A histidine sat amid leucines, an isoleucine, a tyrosine and several charged side chains on a helical face of the target, a DUF2007 domain-containing protein from Cyanobacteriota.

Target sequence: MSERVYYNPRMPLAVYRELAAHLQLLDGVSVRLLPQTCSHFDYGLSQIAGIAVAVPPTLDRDAQARCEEILEHYGLQHGGWQC

Starting design, a 64-residue minibinder: SNIREKFKKLEVFVKTGILPEIKKEPGGKEAIKQVIIHFKSYKKSYPKEYHIGLDEIIKLLENQ

Modelled complex:
């Protein structure tokens, strides 16, 4: 399984959870919210280290396109992803 | 099809995960309006079989 992590330091936890809600509707897409666990705690950054999204290679093409569209929308709304 | 099970789980996630985090913030009602707009915007991107469940989630959010 190939996992890709999307991170935006300005994105609130509630928005990460909203994004996860949309992605979880897509059959076969796995989503994990990664808690901040770095050795340096930065109060100016999100409590989330990112959202890990795993898309199986057998995922329906329409579902793959929806996944990419949803991720792009949230990224653009919040200044882009740091991949 | 597990569509009904998906939306049961999603409703719980909205109630226990999303709404409590939004309500912690000043301006939480405006944040809920944005969540509603996003669900409405993506509804058309999903198959019609999902639309009843999405409308139920939207109604839940509107009743906050």
């Amino acid at each position: 399984m190939s996992e890709r992590v999307y991170y935006n330091p300005r994105m609130p936890l509630a928005v990460y959870r909203e994004l996860a809600a949309h992605l979880q509707l897509l059959d076969g897409v796995s989503v994990r919210l990664l808690p901040q666990t770095c050795s340096h705690f930065d109060y100016g950054l999100s409590q989330i280290a990112g959202i890990a999204v795993a898309v199986p290679p057998t995922l329906d093409r329409d579902a793959q396109a929806r996944c990419e569209e949803i991720l792009e929308h949230y990224g653009l709304q919040h200044g882009g992803w740091q991949c | 099809s597990n569509i009904r099970e998906k939306f049961k789980k999603l409703e719980v996630f909205v109630k226990t995960g999303i709404l409590p985090e939004i309500k912690k913030e000043p301006g939480g009602k405006e944040a809920i309006k944005q969540v509603i707009i996003h669900f409405k915007s993506y509804k058309k991107s999903y198959p019609k079989e999902y639309h009843i469940g999405l409308d139920e989630i939207i109604k839940l959010l509107e009743n906050q």

All structures and binding outcomes here were computed, not measured. Every mutation was made in the binder, on the current lead, meaning the best design up to that point.

## Variant 1: Y46H

Y46H replaced a loop tyrosine with a smaller, more polar ring. The starting design could not be placed reliably on the target, so none of its residues had known partners. The predicted effect on binding was unfavorable. The variant's placement was also uncertain, leaving no contacts to explain the result.

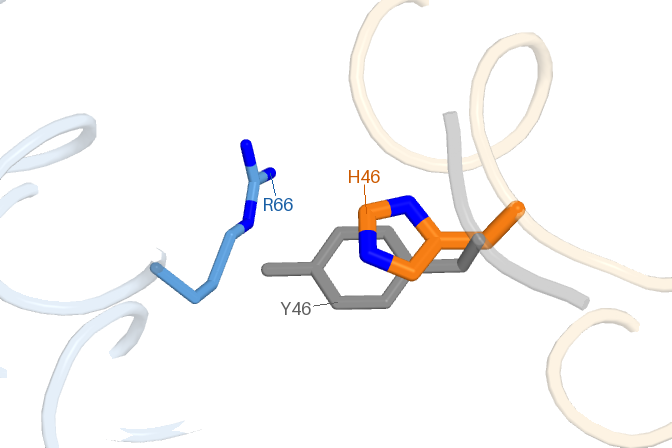
Y46H near target Arg66, with the earlier binder laid onto the new pose; close-ups show old side chains in gray, new ones in orange and target residues in blue. These views use one predicted model apiece and draw its polar contacts as dashes; a bond that most other predictions lack is treated as absent in the text.

## Variant 2: F39H

F39H put a polar ring in place of a hydrophobic one in helix 2. The computed outcome, against the current lead, was a loss. No dependable pose emerged, though the position may prefer a nonpolar side chain.

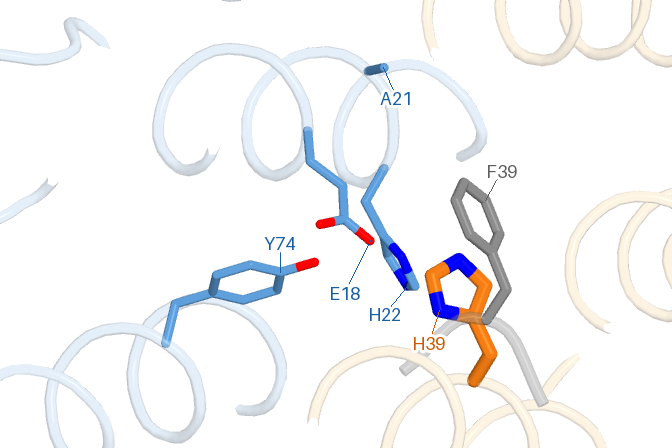
F39H with target Glu18, Ala21, His22 and Tyr74.

## Variant 3: K6H+Y50L

K6H+Y50L exchanged a helix 1 lysine for a mostly neutral histidine and a helix 3 tyrosine for leucine. Modeling suggested that the pair loosened binding. The interface stayed unresolved, and neither mutation could be blamed alone.

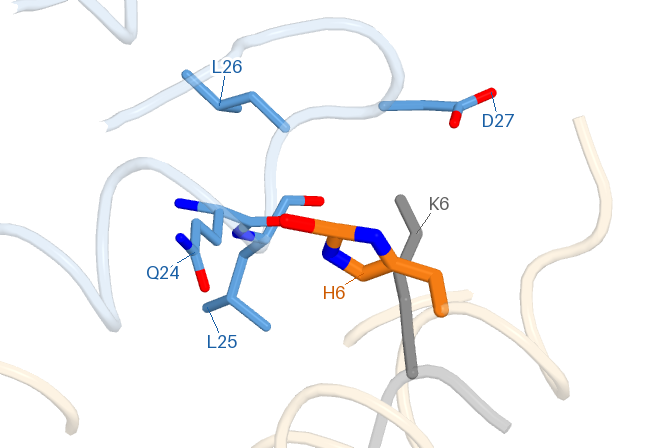
K6H with target Gln24, Leu25, Leu26 and Asp27.

## Variant 4: E21W+H38N

E21W+H38N swapped a helix 1 acid for a bulky indole and a helix 2 histidine for a small amide. Together they had an unfavorable predicted effect on binding. Without a trustworthy complex, the cause remained open.

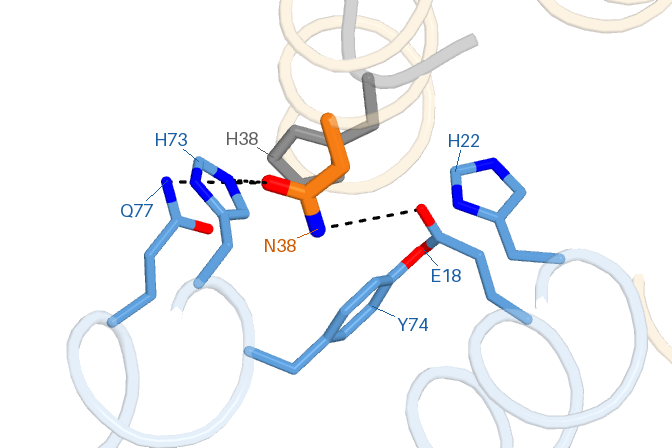
H38N with target Glu18, His22, His73, Tyr74 and Gln77.

## Variant 5: F7Y+H38L

F7Y+H38L added a hydroxyl to a helix 1 ring and removed the side-chain hydrogen-bonding groups at position 38. Compared with the current lead, the prediction was a loss. No reliable contacts accounted for it.

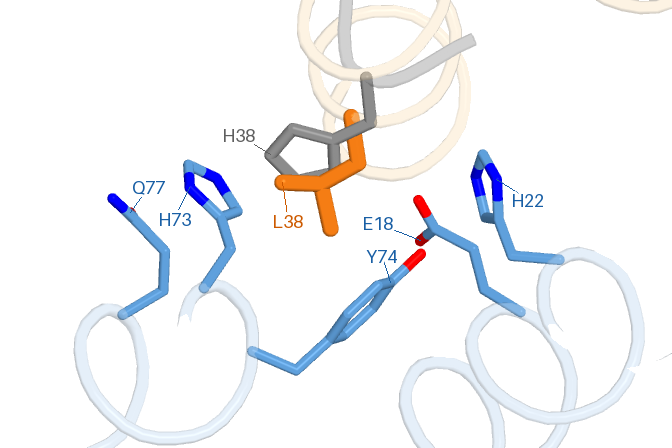
H38L with target Glu18, His22, His73, Tyr74 and Gln77.

## Variant 6: E21Y+P47T

E21Y+P47T made position 21 aromatic and replaced a rigid loop proline with threonine. The model pointed to looser binding. It settled on no clear orientation, so the reason was unknown.

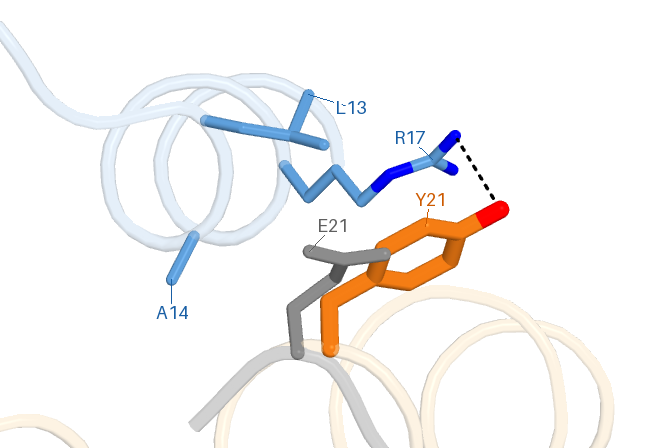
E21Y with target Leu13, Ala14 and Arg17.

## Variant 7: E21I+H38A

E21I+H38A made two polar positions nonpolar, with a branched side chain in helix 1 and a lone methyl in helix 2. The computed effect on binding was unfavorable, and the added hydrophobicity brought no definite interface.

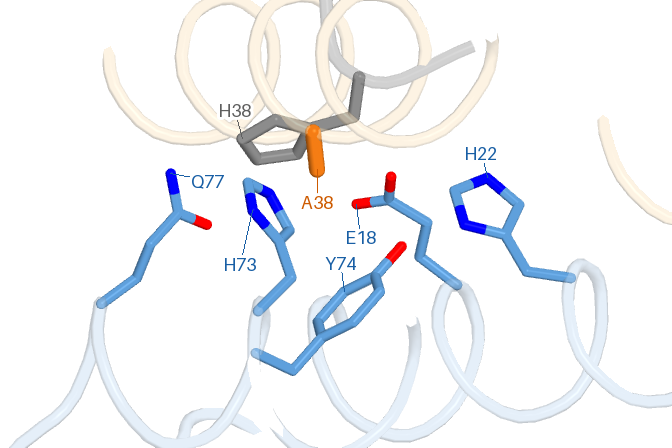
H38A with target Glu18, His22, His73, Tyr74 and Gln77.

## Variant 8: Y42L+Y46E

Y42L+Y46E replaced tyrosines in helix 2 and the following loop with leucine and glutamate. The predicted outcome was a loss against the current lead. Removing aromatic surface may have mattered, but the pose was too uncertain to tell.

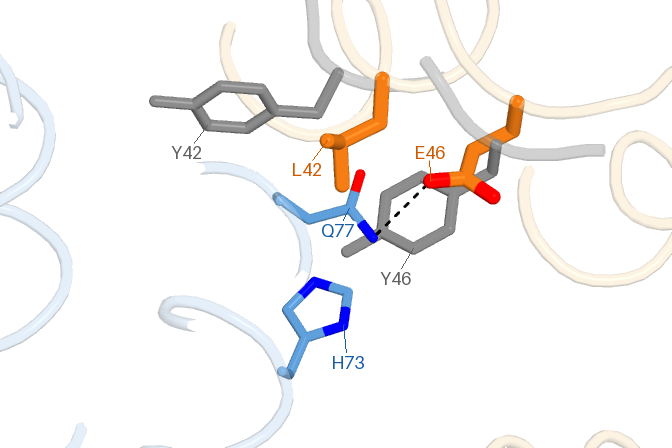
Y42L+Y46E with target His73 and Gln77, the earlier binder laid onto the new pose.

## Variant 9: P47Y

P47Y traded the loop proline for a large aromatic residue. Modeling suggested that it loosened binding. Contacts remained undefined; the proline may help shape the loop, which would also fit variant 6.

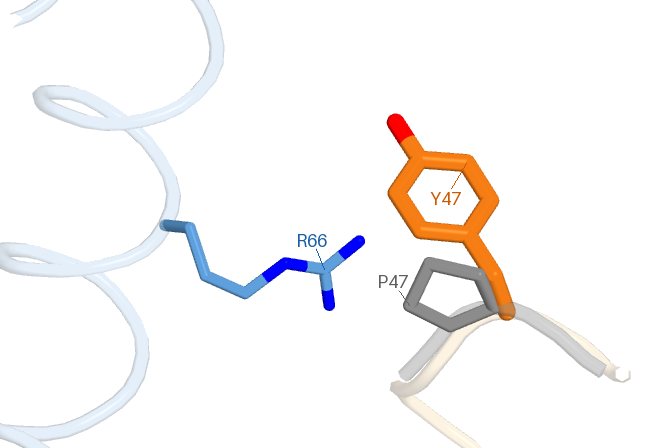
P47Y with target Arg66, the earlier binder laid onto the new pose.

## Variant 10: F13M+I18Q

F13M+I18Q turned two hydrophobic helix 1 residues into a flexible methionine and a polar glutamine. The predicted effect was unfavorable, and the starting design remained the current lead. A less hydrophobic helix face was a possible cause, with no firm pose to confirm it.

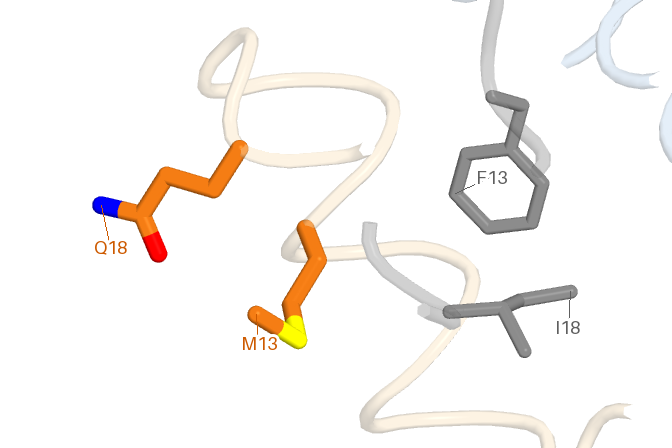
F13M+I18Q, the earlier binder laid onto the new pose, with no target residue close enough to draw.

## Variant 11: E21Q+Y42F

E21Q+Y42F removed a negative charge from helix 1 and a hydroxyl from helix 2, largely preserving both shapes. The computed outcome was a large gain, and this variant became the current lead.

The binder now had a defined position. Its Gln21 rested against target Leu13 and Ala14, while its Phe42 nestled among target His22, Ile70, His73 and Tyr74. A plain phenyl ring plausibly avoided the cost of burying a hydroxyl, and a neutral amide may have suited nonpolar neighbors better than an acid. Neither mutation was tested alone, so the credit belonged to the pair.

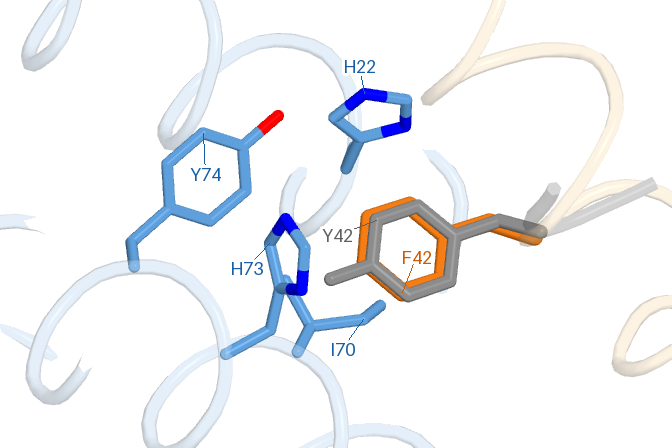
Y42F with target His22, Ile70, His73 and Tyr74.

## Variant 12: H38N

H38N shortened a helix 2 residue that hydrogen-bonded to and packed against target Glu18, His73 and Tyr74. The modeled complex suggested tighter binding, and the mutation was carried forward.

Binder Asn38 kept the hydrogen bonds to target Glu18 and His73 but packed only against His73. Fewer contacts did not readily explain a gain; perhaps the compact amide met these polar partners with less crowding. The same mutation had lost in variant 4, but alongside E21W and on the starting design.

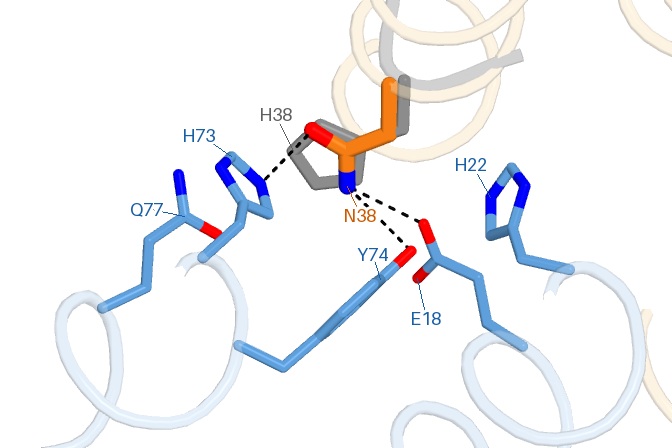
H38N with target Glu18, His22, His73, Tyr74 and Gln77.

## Variant 13: F42Y+Y46R

F42Y+Y46R altered two interface rings. Binder Phe42 lay against target His22, Glu69, Ile70, His73 and Tyr74. Binder Tyr46 touched target Leu25, Leu26 and Arg66 and hydrogen-bonded to the backbone of His22. The predicted effect was strongly unfavorable.

The binder could no longer be placed reliably. The restored hydroxyl may have fitted poorly, and the new arginine may have repelled target Arg66, but their effects could not be separated.

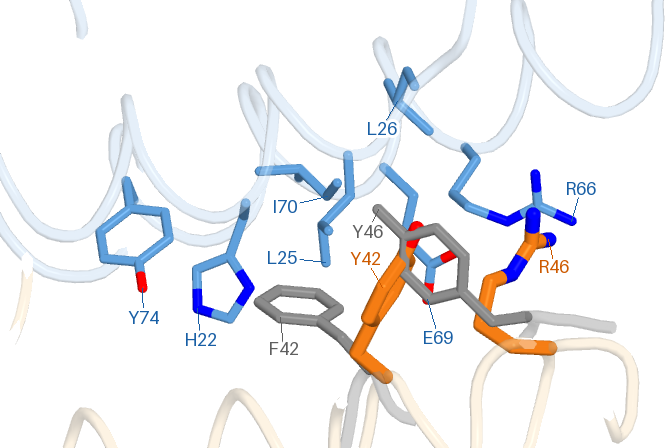
F42Y+Y46R laid onto the earlier design's pose, with target His22, Leu25, Leu26, Arg66, Glu69, Ile70 and Tyr74.

## Variant 14: I52K+L54F

I52K+L54F changed helix 3, where binder Ile52 had no consistent target partner and Leu54 only grazed target Leu25. The computed outcome was a gain, and both mutations joined the current lead.

Binder Phe54 packed against target Leu25, while Lys52 likewise found no lasting partner. Elsewhere, binder Tyr46 lost its contact with target Leu25 and its hydrogen bond to the His22 backbone. The larger ring's reach was a plausible benefit, although a contribution from the lysine could not be excluded.

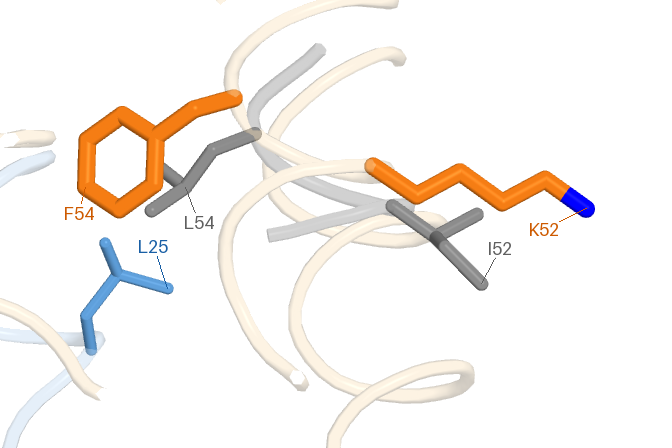
I52K+L54F with target Leu25.

## Variant 15: Y46D

Y46D put a short acid in place of the loop tyrosine, which still leaned on target Arg66. Modeling suggested much looser binding than for the current lead.

The defined pose disappeared, even though aspartate could in principle pair with arginine. Every variant replacing this tyrosine had fared worse, suggesting that its broad ring mattered more than a complementary charge.

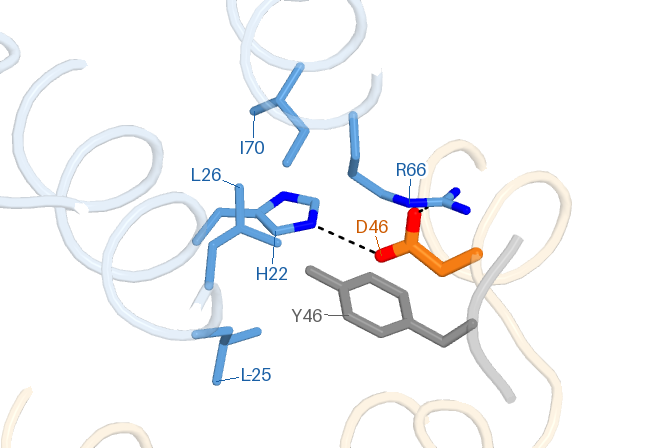
Y46D with target His22, Leu25, Leu26, Arg66 and Ile70.

## Variant 16: K6H+E25F

K6H+E25F replaced two charged residues. Binder Lys6 formed a salt bridge with target Asp27, touched Leu25 and hydrogen-bonded to its backbone. Binder Glu25, in a loop, hydrogen-bonded to the backbone of target Leu13 and Ala14 and lay against Ala14. The computed effect was strongly unfavorable.

No dependable pose remained. Histidine lacks lysine's reach and steady charge, and a phenyl ring cannot replace a carboxylate's hydrogen bonds, so either mutation could have removed an anchor.

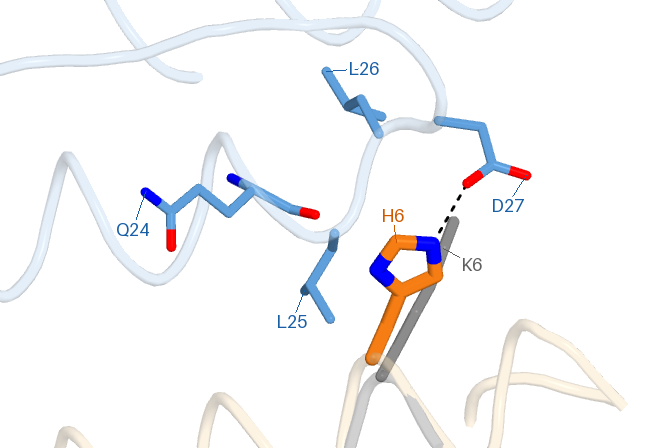
K6H with target Gln24, Leu25, Leu26 and Asp27.

## Variant 17: E25D+G53A

E25D+G53A shortened the acid that held the backbone of target Leu13 and Ala14, and added a methyl to a helix 3 glycine with no persistent target contact. The predicted outcome was a large loss against the current lead.

Binder Asp25 only brushed target Pro12 and Ala14, and the hydrogen bonds were gone. Aspartate probably fell short despite carrying the same charge, though G53A may also have contributed.

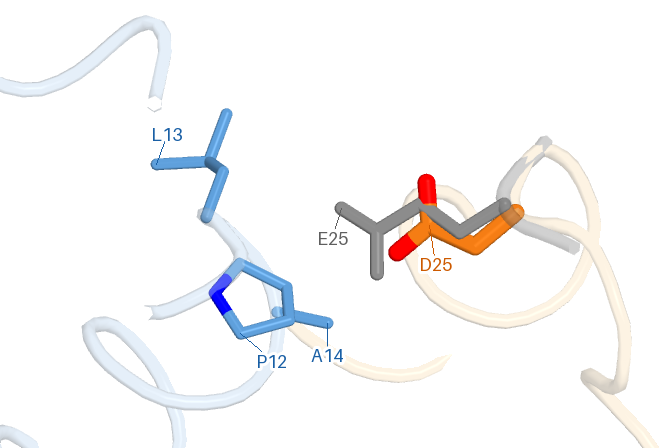
E25D with target Pro12, Leu13 and Ala14.

## Variant 18: G17E

G17E gave an acidic side chain to a helix 1 glycine whose backbone hydrogen-bonded to target Arg17. The modeled complex suggested tighter binding, and the mutation was kept.

Binder Glu17 retained that hydrogen bond and added both packing and a salt bridge with target Arg17. The charge pairing was the likely benefit, and replacing glycine may also have steadied the helix.

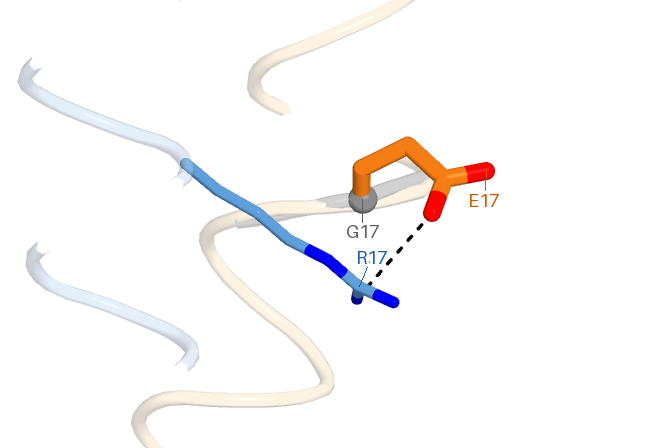
G17E with target Arg17.

## The final design

Variant 18 was the best overall, carrying G17E+E21Q+H38N+Y42F+I52K+L54F. Its predicted binding was far better than the starting design's, and its interface was modeled with confidence.

Final sequence: SNIREKFKKLEVFVKTEILPQIKKEPGGKEAIKQVIINFKSFKKSYPKEYHKGFDEIIKLLENQ

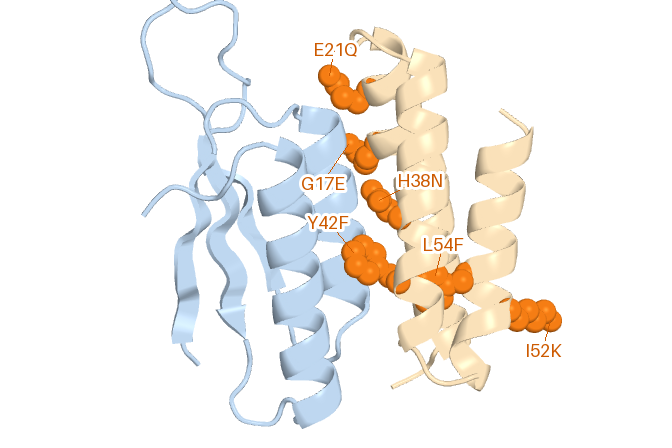
The whole final complex, with the target in pale blue, the binder in pale orange and side chains that differ from the start as orange spheres.

## What this target wanted from a binder

The predictions favored a hydrophobic, largely aromatic center. Binder Phe42 sat among target His22, Ile70, His73 and Tyr74, with binder Phe39 also against His22 and binder Tyr46 against target Leu26 and Arg66. Binder Phe7, Leu10 and Phe54 covered target Leu25, while binder Phe13, Ile18 and Val35 lined the stretch holding target Arg17, Glu18 and Ala21.

Around that center, they favored polar side chains of suitable charge and length. Binder Lys6 paired with target Asp27, binder Glu17 with target Arg17, and binder Glu25 reached the backbone of target Ala14. Neutral amides suited position 21, beside target Leu13 and Ala14, and position 38, bonded to target Glu18 and His73.

The predictions disfavored histidine or aspartate at binder position 46, histidine at 39 and tyrosine at 47. On the less certain evidence of paired mutations, they also argued against a hydroxyl on the ring at 42, histidine at 6, a bulky hydrophobic residue at 21, and a shorter or nonpolar side chain at 25.